The target is an AMP-binding enzyme from Bacillus.

Target sequence: QIKIRGYRVELGEVSNQLLEHKNVQQAVVIDQVDSNGKKFLCAYIVVDDEKVMGSIREYLAQKLPEYMIPQYFVKLEKLPLTPNGKIDRKVLPEPKLIEDDKSLN

Starting minibinder: SLEREEERIRYREKKERYEKLARETRRDIRDDERMIREVEASPDAGSPEGQDELRELRETLELLKRVLRNAERKIREYEALLQ

Computed backbone of the complex, before any changes:
Amino acid sequence: QIKIRGYRVELGEVSNQLLEHKNVQQAVVIDQVDSNGKKFLCAYIVVDDEKVMGSIREYLAQKLPEYMIPQYFVKLEKLPLTPNGKIDRKVLPEPKLIEDDKSLN
Amino acid sequence: SLEREEERIRYREKKERYEKLARETRRDIRDDERMIREVEASPDAGSPEGQDELRELRETLELLKRVLRNAERKIREYEALLQ
Repeated sequence: QIKIRGYRVELGEVSNQLLEHKNVQQAVVIDQVDSNGKKFLCAYIVVDDEKVMGSIREYLAQKLPEYMIPQYFVKLEKLPLTPNGKIDRKVLPEPKLIEDDKSLN
Repeated sequence: SLEREEERIRYREKKERYEKLARETRRDIRDDERMIREVEASPDAGSPEGQDELRELRETLELLKRVLRNAERKIREYEALLQ
């Protein structure tokens, strides 16, 4: 359980809702801290079809309050485990940079 | 009908995929549980490093148990549809 913008968030509840999706095989939700010290949630998911990535946020929005919805969703081919049976956080991809392709036009 | 038979084939394929995932996840759970026991039995179990290791292993174990429960539930759902 962690706090995001003053709300208590149970990361297991978020991952459970992801697992309820028929095309999500595995999911883990990680709390992270941005360069400004602000906490956010990132979901790492293994899916049957990459097209799920385009709809997964809306799916969660129908099930969870806004403050529990991860800011980023990252597709994995498998959840990485160390030889010792731990989630290998070192090899988890960093979420995409927040919009740096914005046109100044 | 042909439509119902095609549907049953699809359900069986989905069930088999989750059965494979469940088997793999059970192996990962056993490995994680073994490592927890090894760290708990070590002389360093009480150190900050040992406690950090146990926390990470327990967090991973809880994740794997959720994956397994979900896979087992989906297996039962598809099995019921095949009745």

All structures and binding outcomes here were computed, and none was measured.

## Mutant 1: L57P+L63F+R66L

L57P+L63F+R66L was predicted to weaken binding relative to the starting design. All three sites lay on the binder's second helix, where Leu57 had rested against target Lys86, Leu63 against Val28 and Ile87, and Arg66 against Gly12. None of the replacements could be placed reliably. Proline disrupts helices and was a natural suspect, but its effect was not isolated.

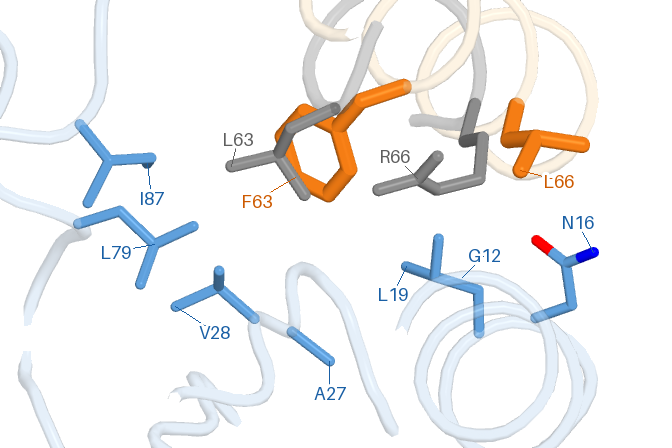
L63F and R66L near target Gly12, Val28 and Ile87, with old side chains in gray, new ones in orange and target residues in blue. Throughout, dashed lines are the polar contacts of just the one model drawn; the text follows the consensus of the predictions, so the two can differ.

## Mutant 2: D32N

With D32N, the modelled interface improved greatly. On the first helix, binder Asp32 had only grazed target Gly85, whereas Asn32 hydrogen-bonded to the backbone of that loop residue. An amide can donate a hydrogen bond and carries no charge to bury, which probably suited it to this close approach. The mutant became the running best.

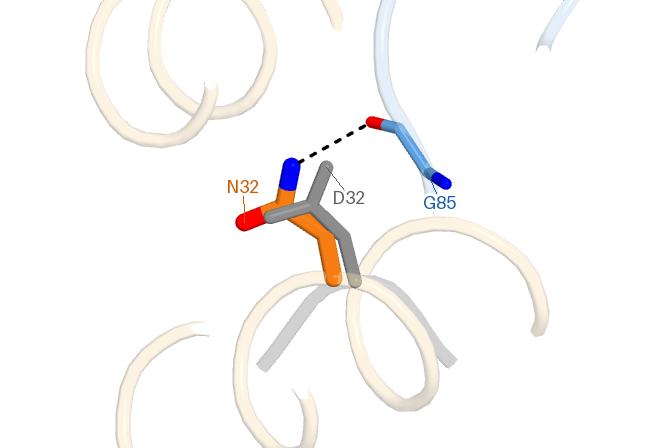
D32N beside target Gly85.

## Mutant 3: R17Q+E56L+L63M

R17Q+E56L+L63M was expected to reduce affinity compared with the running best. Binder Gln17 lost the salt bridge that arginine had made to target Asp48, and Leu56 still touched target Lys86 but could not pair with its charge. Binder Met63 kept the contacts with target Val28 and Ile87 and also reached Leu79. The lost charge pairs may have outweighed that extra packing.

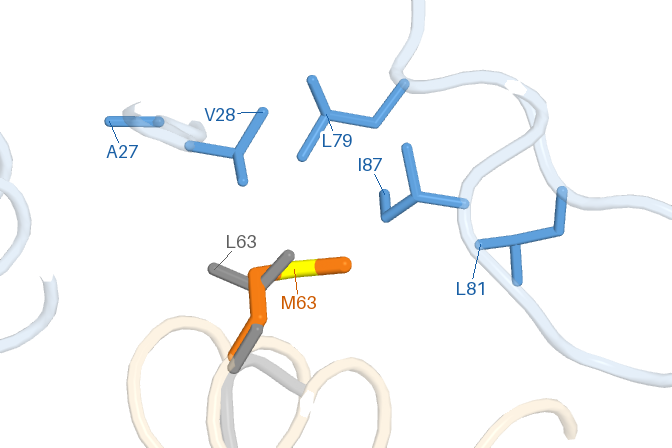
L63M among target Val28, Leu79 and Ile87.

## Mutant 4: E53D+E56Q

E53D+E56Q left predicted binding essentially unchanged and was not kept. Both second-helix glutamates had formed salt bridges with target Lys86. The shorter Asp53 preserved its bridge, Gln56 retained only packing, and binder Leu57 gained contact with target Gly85. The charge at 56 therefore seemed dispensable, at least while 53 remained acidic.

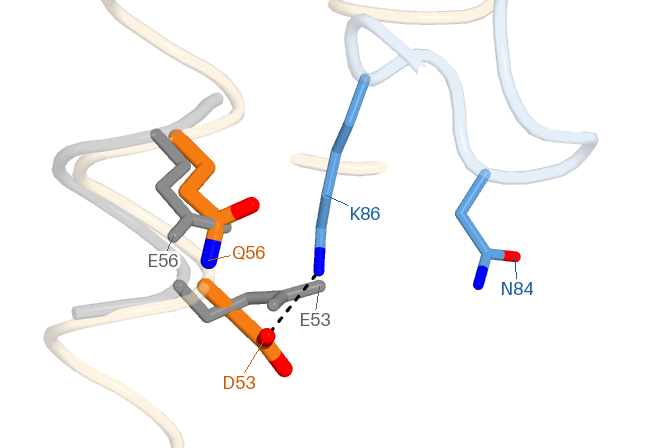
E53D and E56Q near target Asn84 and Lys86.

## Mutant 5: L57K+L63M

L57K+L63M was far inferior to the running best by the score. Binder Lys57 hydrogen-bonded to the backbone of target Asn84 instead of lying against Lys86, and binder Glu53 also stopped packing there. Met63 touched target Leu79 and Ile87 but not Val28. A new backbone bond from binder Lys74 to target Lys22 did not compensate. Placing a positive charge beside target Lys86 was plausibly costly, although the methionine may have contributed.

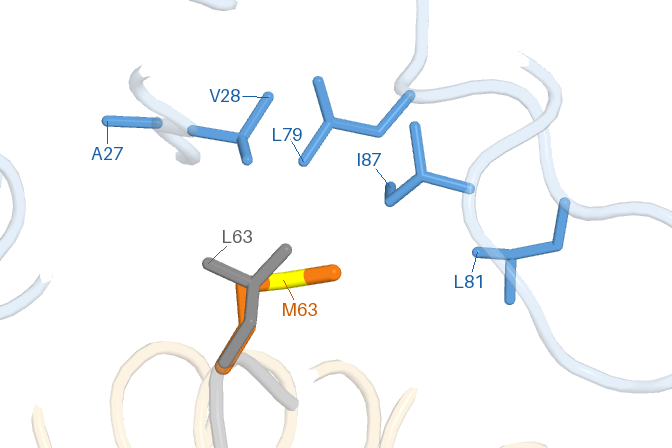
L63M with target Val28, Leu79 and Ile87.

## Mutant 6: E53W

E53W was predicted to diminish binding sharply. Binder Trp53 lay against target Asn84 and Lys86, but the salt bridge to the lysine was gone. Aromatic bulk was apparently a poor substitute for a complementary charge beside this polar loop.

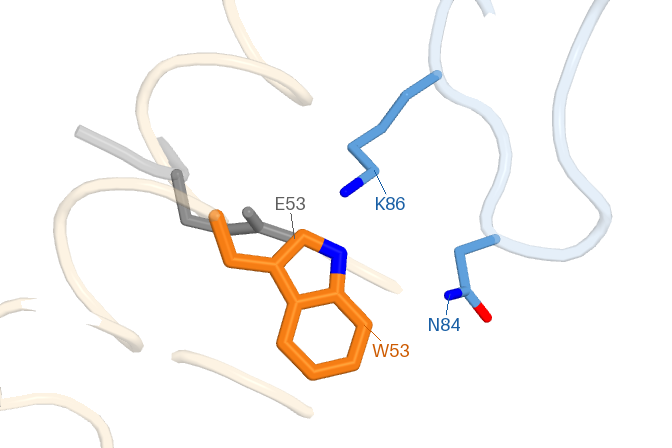
E53W next to target Asn84 and Lys86.

## Mutant 7: E53Q

The modelled interface deteriorated with E53Q. Binder Gln53, nearly the same size as glutamate but neutral, only brushed target Asn84 and Lys86. The distant salt bridge from binder Arg17 to target Asp48 also disappeared. Together with the tolerated aspartate and the unfavorable tryptophan, this suggested that position 53 needed negative charge more than a particular shape.

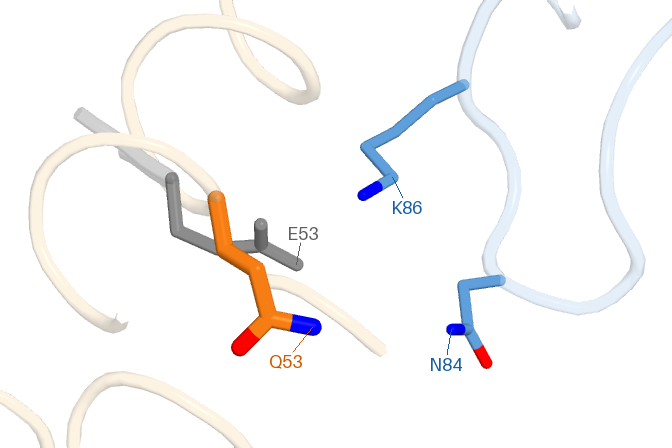
E53Q alongside target Asn84 and Lys86.

## Mutant 8: E56F+L63N

A large drop in affinity was expected for E56F+L63N. Binder Phe56 kept contact with target Lys86 without the salt bridge. Binder Asn63 hydrogen-bonded to the backbone of target Ala27 but gave up leucine's packing against Val28 and Ile87. Since neutral Gln56 had been tolerated earlier, the likelier costs were the polar amide on a hydrophobic patch, the bulky ring at 56, or both.

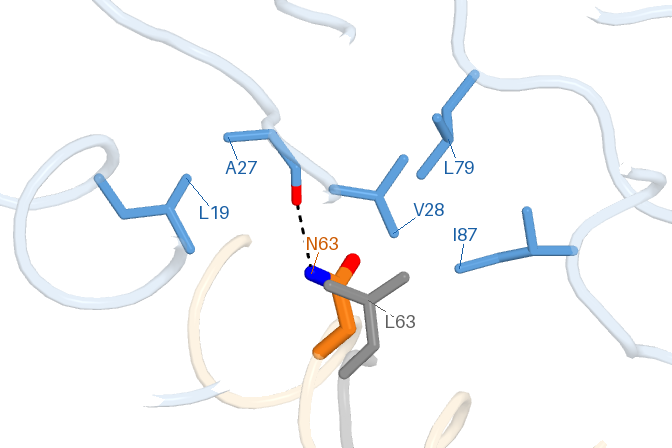
L63N near target Ala27, Val28 and Ile87.

## Mutant 9: D28E

D28E made no appreciable difference to predicted binding, so the running best stood. On the binder's first helix, either acid lay against target Leu81. The extra methylene found no new partner.

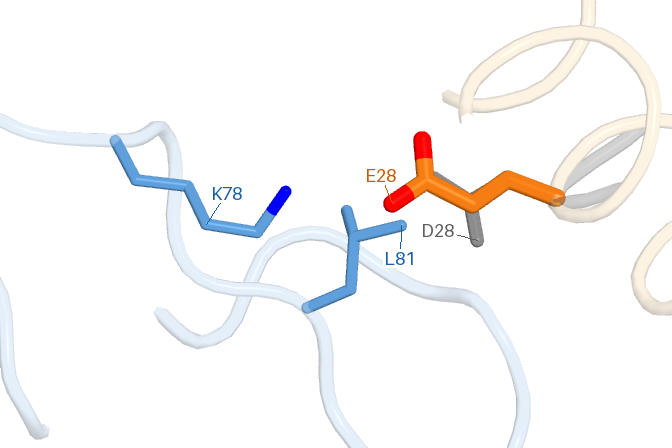
D28E with target Lys78 and Leu81.

## Mutant 10: N32H

N32H was predicted to weaken binding severely. Binder Asn32 had hydrogen-bonded to the backbone of target Gly85, and the histidine had no dependable placement, leaving no contacts to interpret. Histidine can also donate a hydrogen bond, so its larger, more rigid ring may simply not have fitted where the neutral amide did.

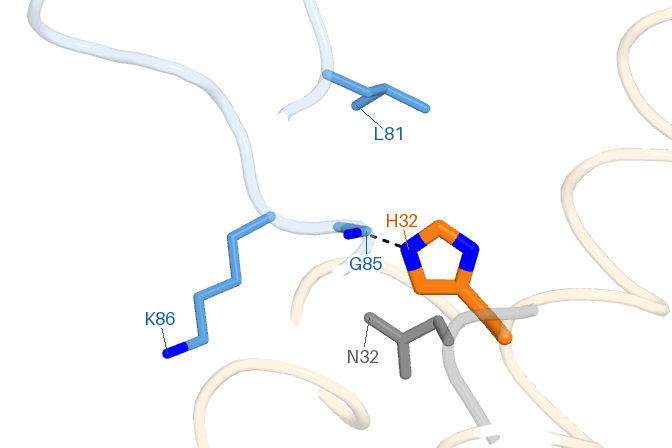
N32H by target Leu81, Gly85 and Lys86.

## Mutant 11: K74M

K74M was inferior by the score. Late in the second helix, binder Lys74 had hydrogen-bonded to the backbone of target Leu19, His21 and Val24, where a target helix runs into a loop. An ammonium group suits the carbonyls exposed at such a helix end, whereas Met74 merely leaned on target Lys22. Binder Val67 gained contact with target Leu19, but the links from binder Lys14, Arg17 and Arg73 to target Asn23, Asp48 and Glu20, respectively, were lost. The lysine thus appeared to anchor this end of the interface.

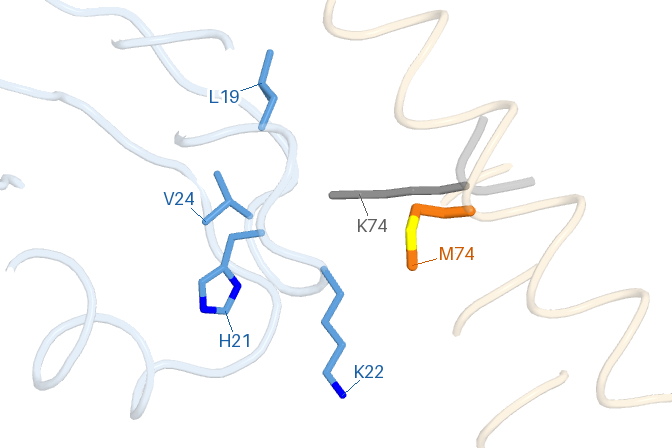
K74M amid target Leu19, His21, Lys22 and Val24.

## Mutant 12: T60W

With T60W, the modelled interface deteriorated badly. Midway along the second helix, binder Thr60 had nestled against target Lys86 and hydrogen-bonded to the backbone of Ile87. Trp60 spread across target Val28, Lys86 and Ile87 but lost that bond. Meanwhile binder Glu53 ceased packing against Lys86, and Leu63 against Ile87, suggesting that the large ring crowded out its neighbors.

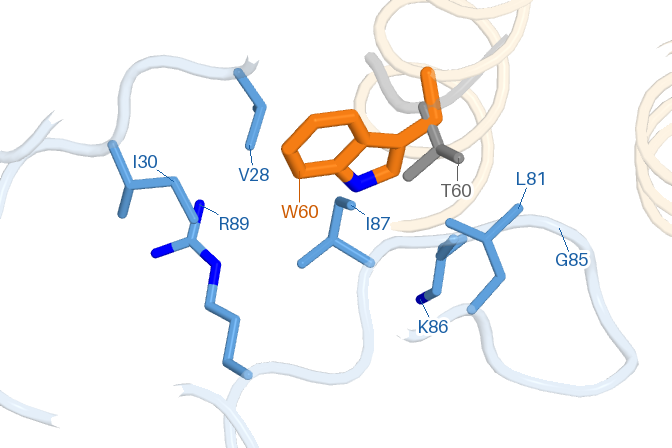
T60W near target Val28, Lys86 and Ile87.

## Mutant 13: D31N+V67I

D31N+V67I was predicted to boost binding, and both edits were carried forward. Binder Asp31 had had no stable partner, while Asn31 hydrogen-bonded to the backbone of target Pro83, echoing the neighboring Asn32. On the second helix, Ile67 settled against target Leu19 and Gln26, which the shorter valine had scarcely reached. Either the new donor or the fuller packing could have explained the gain.

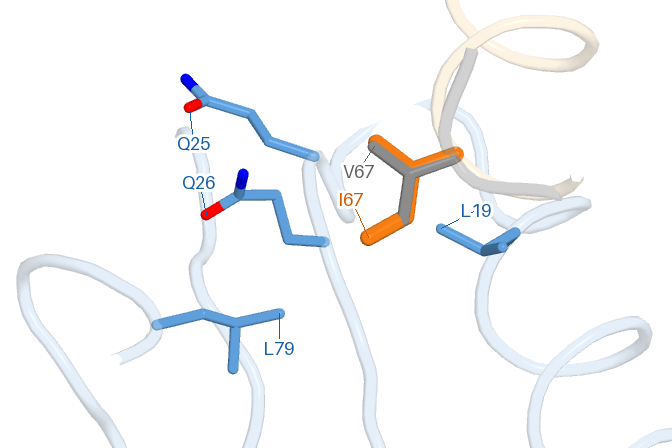
V67I beside target Leu19, Gln25 and Gln26.

## Mutant 14: N70S

N70S was expected to enhance affinity further and became the running best. Like the asparagine, binder Ser70 touched target Leu19 and hydrogen-bonded to its backbone, so the local contacts did not explain the gain. Binder Tyr18 did pick up a bond to the backbone of target Lys22, perhaps because the smaller side chain let the helices seat differently.

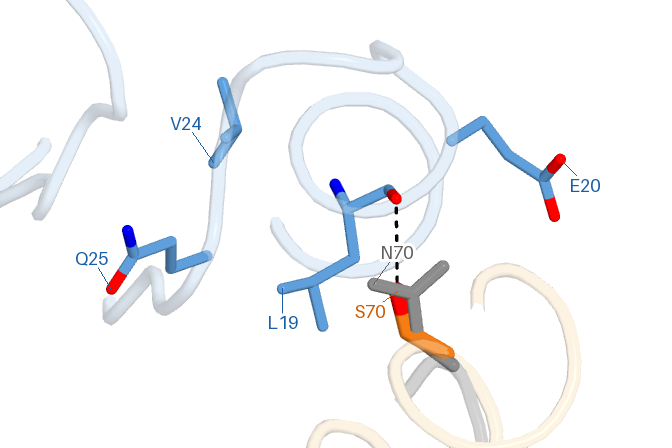
N70S near target Leu19, Glu20 and Val24.

## Mutant 15: L21Y+D28E+L63Y

By the score, L21Y+D28E+L63Y fell far below the running best. On the first helix, Tyr21 hydrogen-bonded to target Gln25 but lost leucine's contact with Gln26, while Glu28 stayed against target Leu81. Binder Tyr63 retained target Val28 and Ile87 and added a bond to the backbone of Val29. Because D28E alone had been neutral, suspicion fell on the tyrosines, which may have been too large despite their new hydrogen bonds.

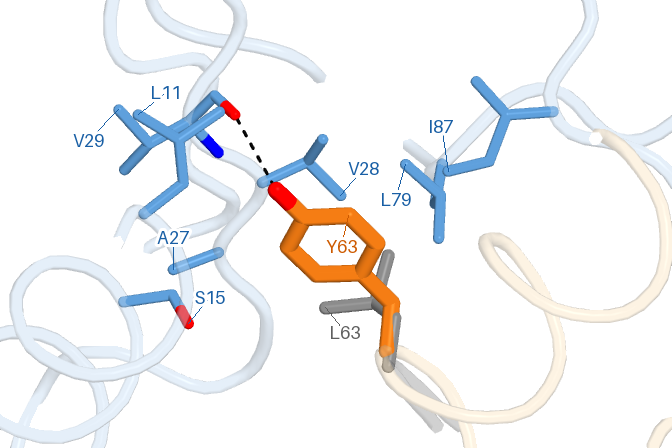
L63Y with target Val28, Val29 and Ile87.

## Mutant 16: Y78F

Predicted affinity held level with Y78F, and the edit was not adopted. Near the end of the second helix, binder Tyr78 had only skimmed target Lys22, and Phe78 made no lasting contact. The hydroxyl apparently contributed little at this edge of the interface.

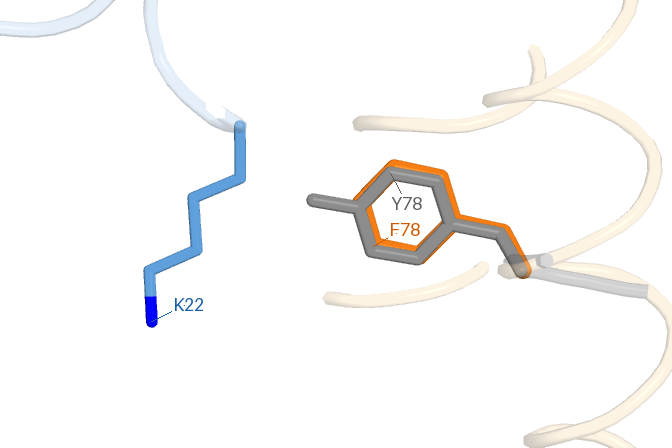
Y78F and target Lys22.

## Mutant 17: T60H+R66Q+Y78W

T60H+R66Q+Y78W was predicted to diminish binding substantially. Binder His60 kept the bond to the backbone of target Ile87 and touched both Lys86 and Ile87. Binder Gln66 stayed against target Asn16 and hydrogen-bonded to Gly12 and Ser15, while Trp78 found no steady partner. Binder Lys14 lost its bond to target Asn23, and, as with T60W, Glu53 stopped packing against target Lys86. That recurrence hinted at crowding by a ring at 60, though the edits were not separated.

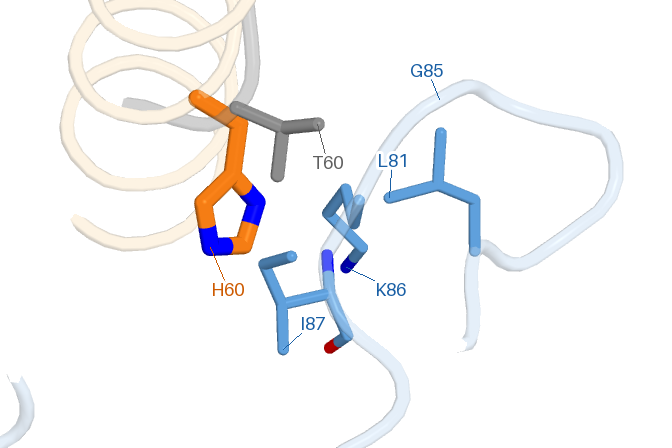
T60H near target Gly85, Lys86 and Ile87.

## Mutant 18: M35S+R66M+E77D

M35S+R66M+E77D was predicted to strengthen binding, and all three edits entered the running best. On the first helix, Ser35 kept methionine's contact with target Asn84 and added a hydrogen bond to its backbone. Binder Glu53 gained a bond to the same residue. Binder Met66 touched target Asn16 but, unlike arginine, not Gly12, and neither acid at 77 engaged the target consistently. Better hydrogen bonding around Asn84 was a plausible cause, but no edit was tested alone.

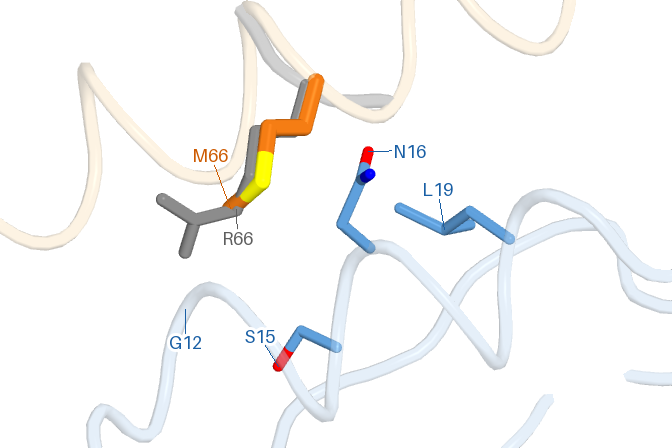
R66M beside target Gly12, Ser15 and Asn16.

## Mutant 19: L57G+S70L

The modelled interface deteriorated markedly with L57G+S70L. Binder Gly57 all but lost contact with target Lys86, and glycine also tends to destabilize helices. Binder Leu70 touched target Leu19 but could not make serine's bond to its backbone. Binder Asn32 gained contacts with target Asn84 and Gly85, and Met66 with Leu19, yet binder Lys14, Arg17 and Ser35 lost their polar links. Either edit could have unsettled the fit.

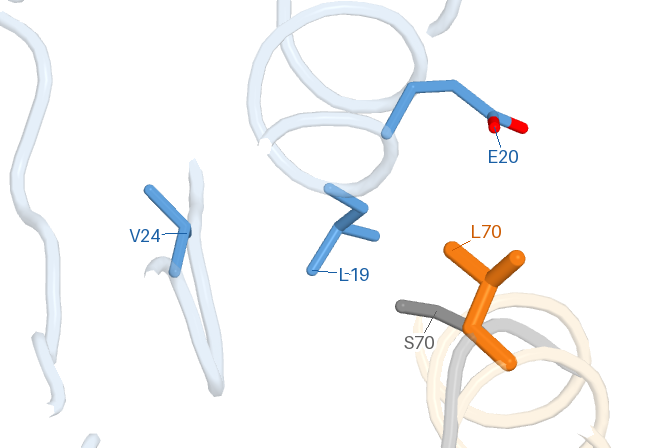
S70L near target Leu19, Glu20 and Val24.

## The final design

The overall best was mutant 18, carrying D31N+D32N+M35S+R66M+V67I+N70S+E77D. It had a confidently modelled interface and was far superior to the starting design by the score.

Final sequence: SLEREEERIRYREKKERYEKLARETRRDIRNNERSIREVEASPDAGSPEGQDELRELRETLELLKMILRSAERKIRDYEALLQ

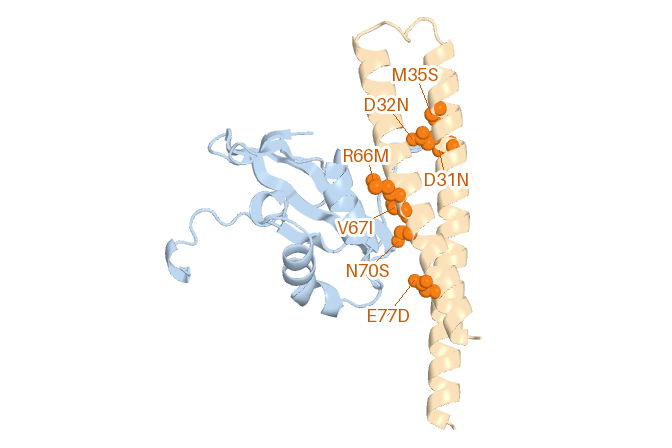
The final complex, with the target in pale blue, the binder in pale orange and side chains that differ from the start as orange spheres.

## What the predictions favor

Along the target loop from Pro83 to Ile87, the predictions favored compact, neutral side chains that hydrogen-bond to backbone: binder Asn31, Asn32, Ser35 and Thr60. The evidence was clearest for Asn32 and Thr60, which were tested by single edits. Target Lys86 called for an acid at binder position 53, with Leu57 alongside, while the charge at 56 seemed less important.

In the middle of the interface, the favored design used medium aliphatic residues, with binder Leu21 against target Gln25 and Gln26, Leu63 against Val28 and Ile87, and Ile67 against Leu19 and Gln26. Every mutant that replaced Leu63 fared worse, though each carried other edits. Around target Leu19 to Val24, the predictions favored a small polar residue at binder 70 and lysine at 74, with binder Lys14 and Arg17 reaching target Asn23 and Asp48. Conservative edits at binder 28 and 78 mattered little.

The predictions argued against rings at binder 32, 53 and 60 and against removing the charge at 53 or 74. Less directly, they also disfavored proline, glycine or lysine at 57. An added hydrogen bond or broader packing often failed to help when existing contacts were lost with it.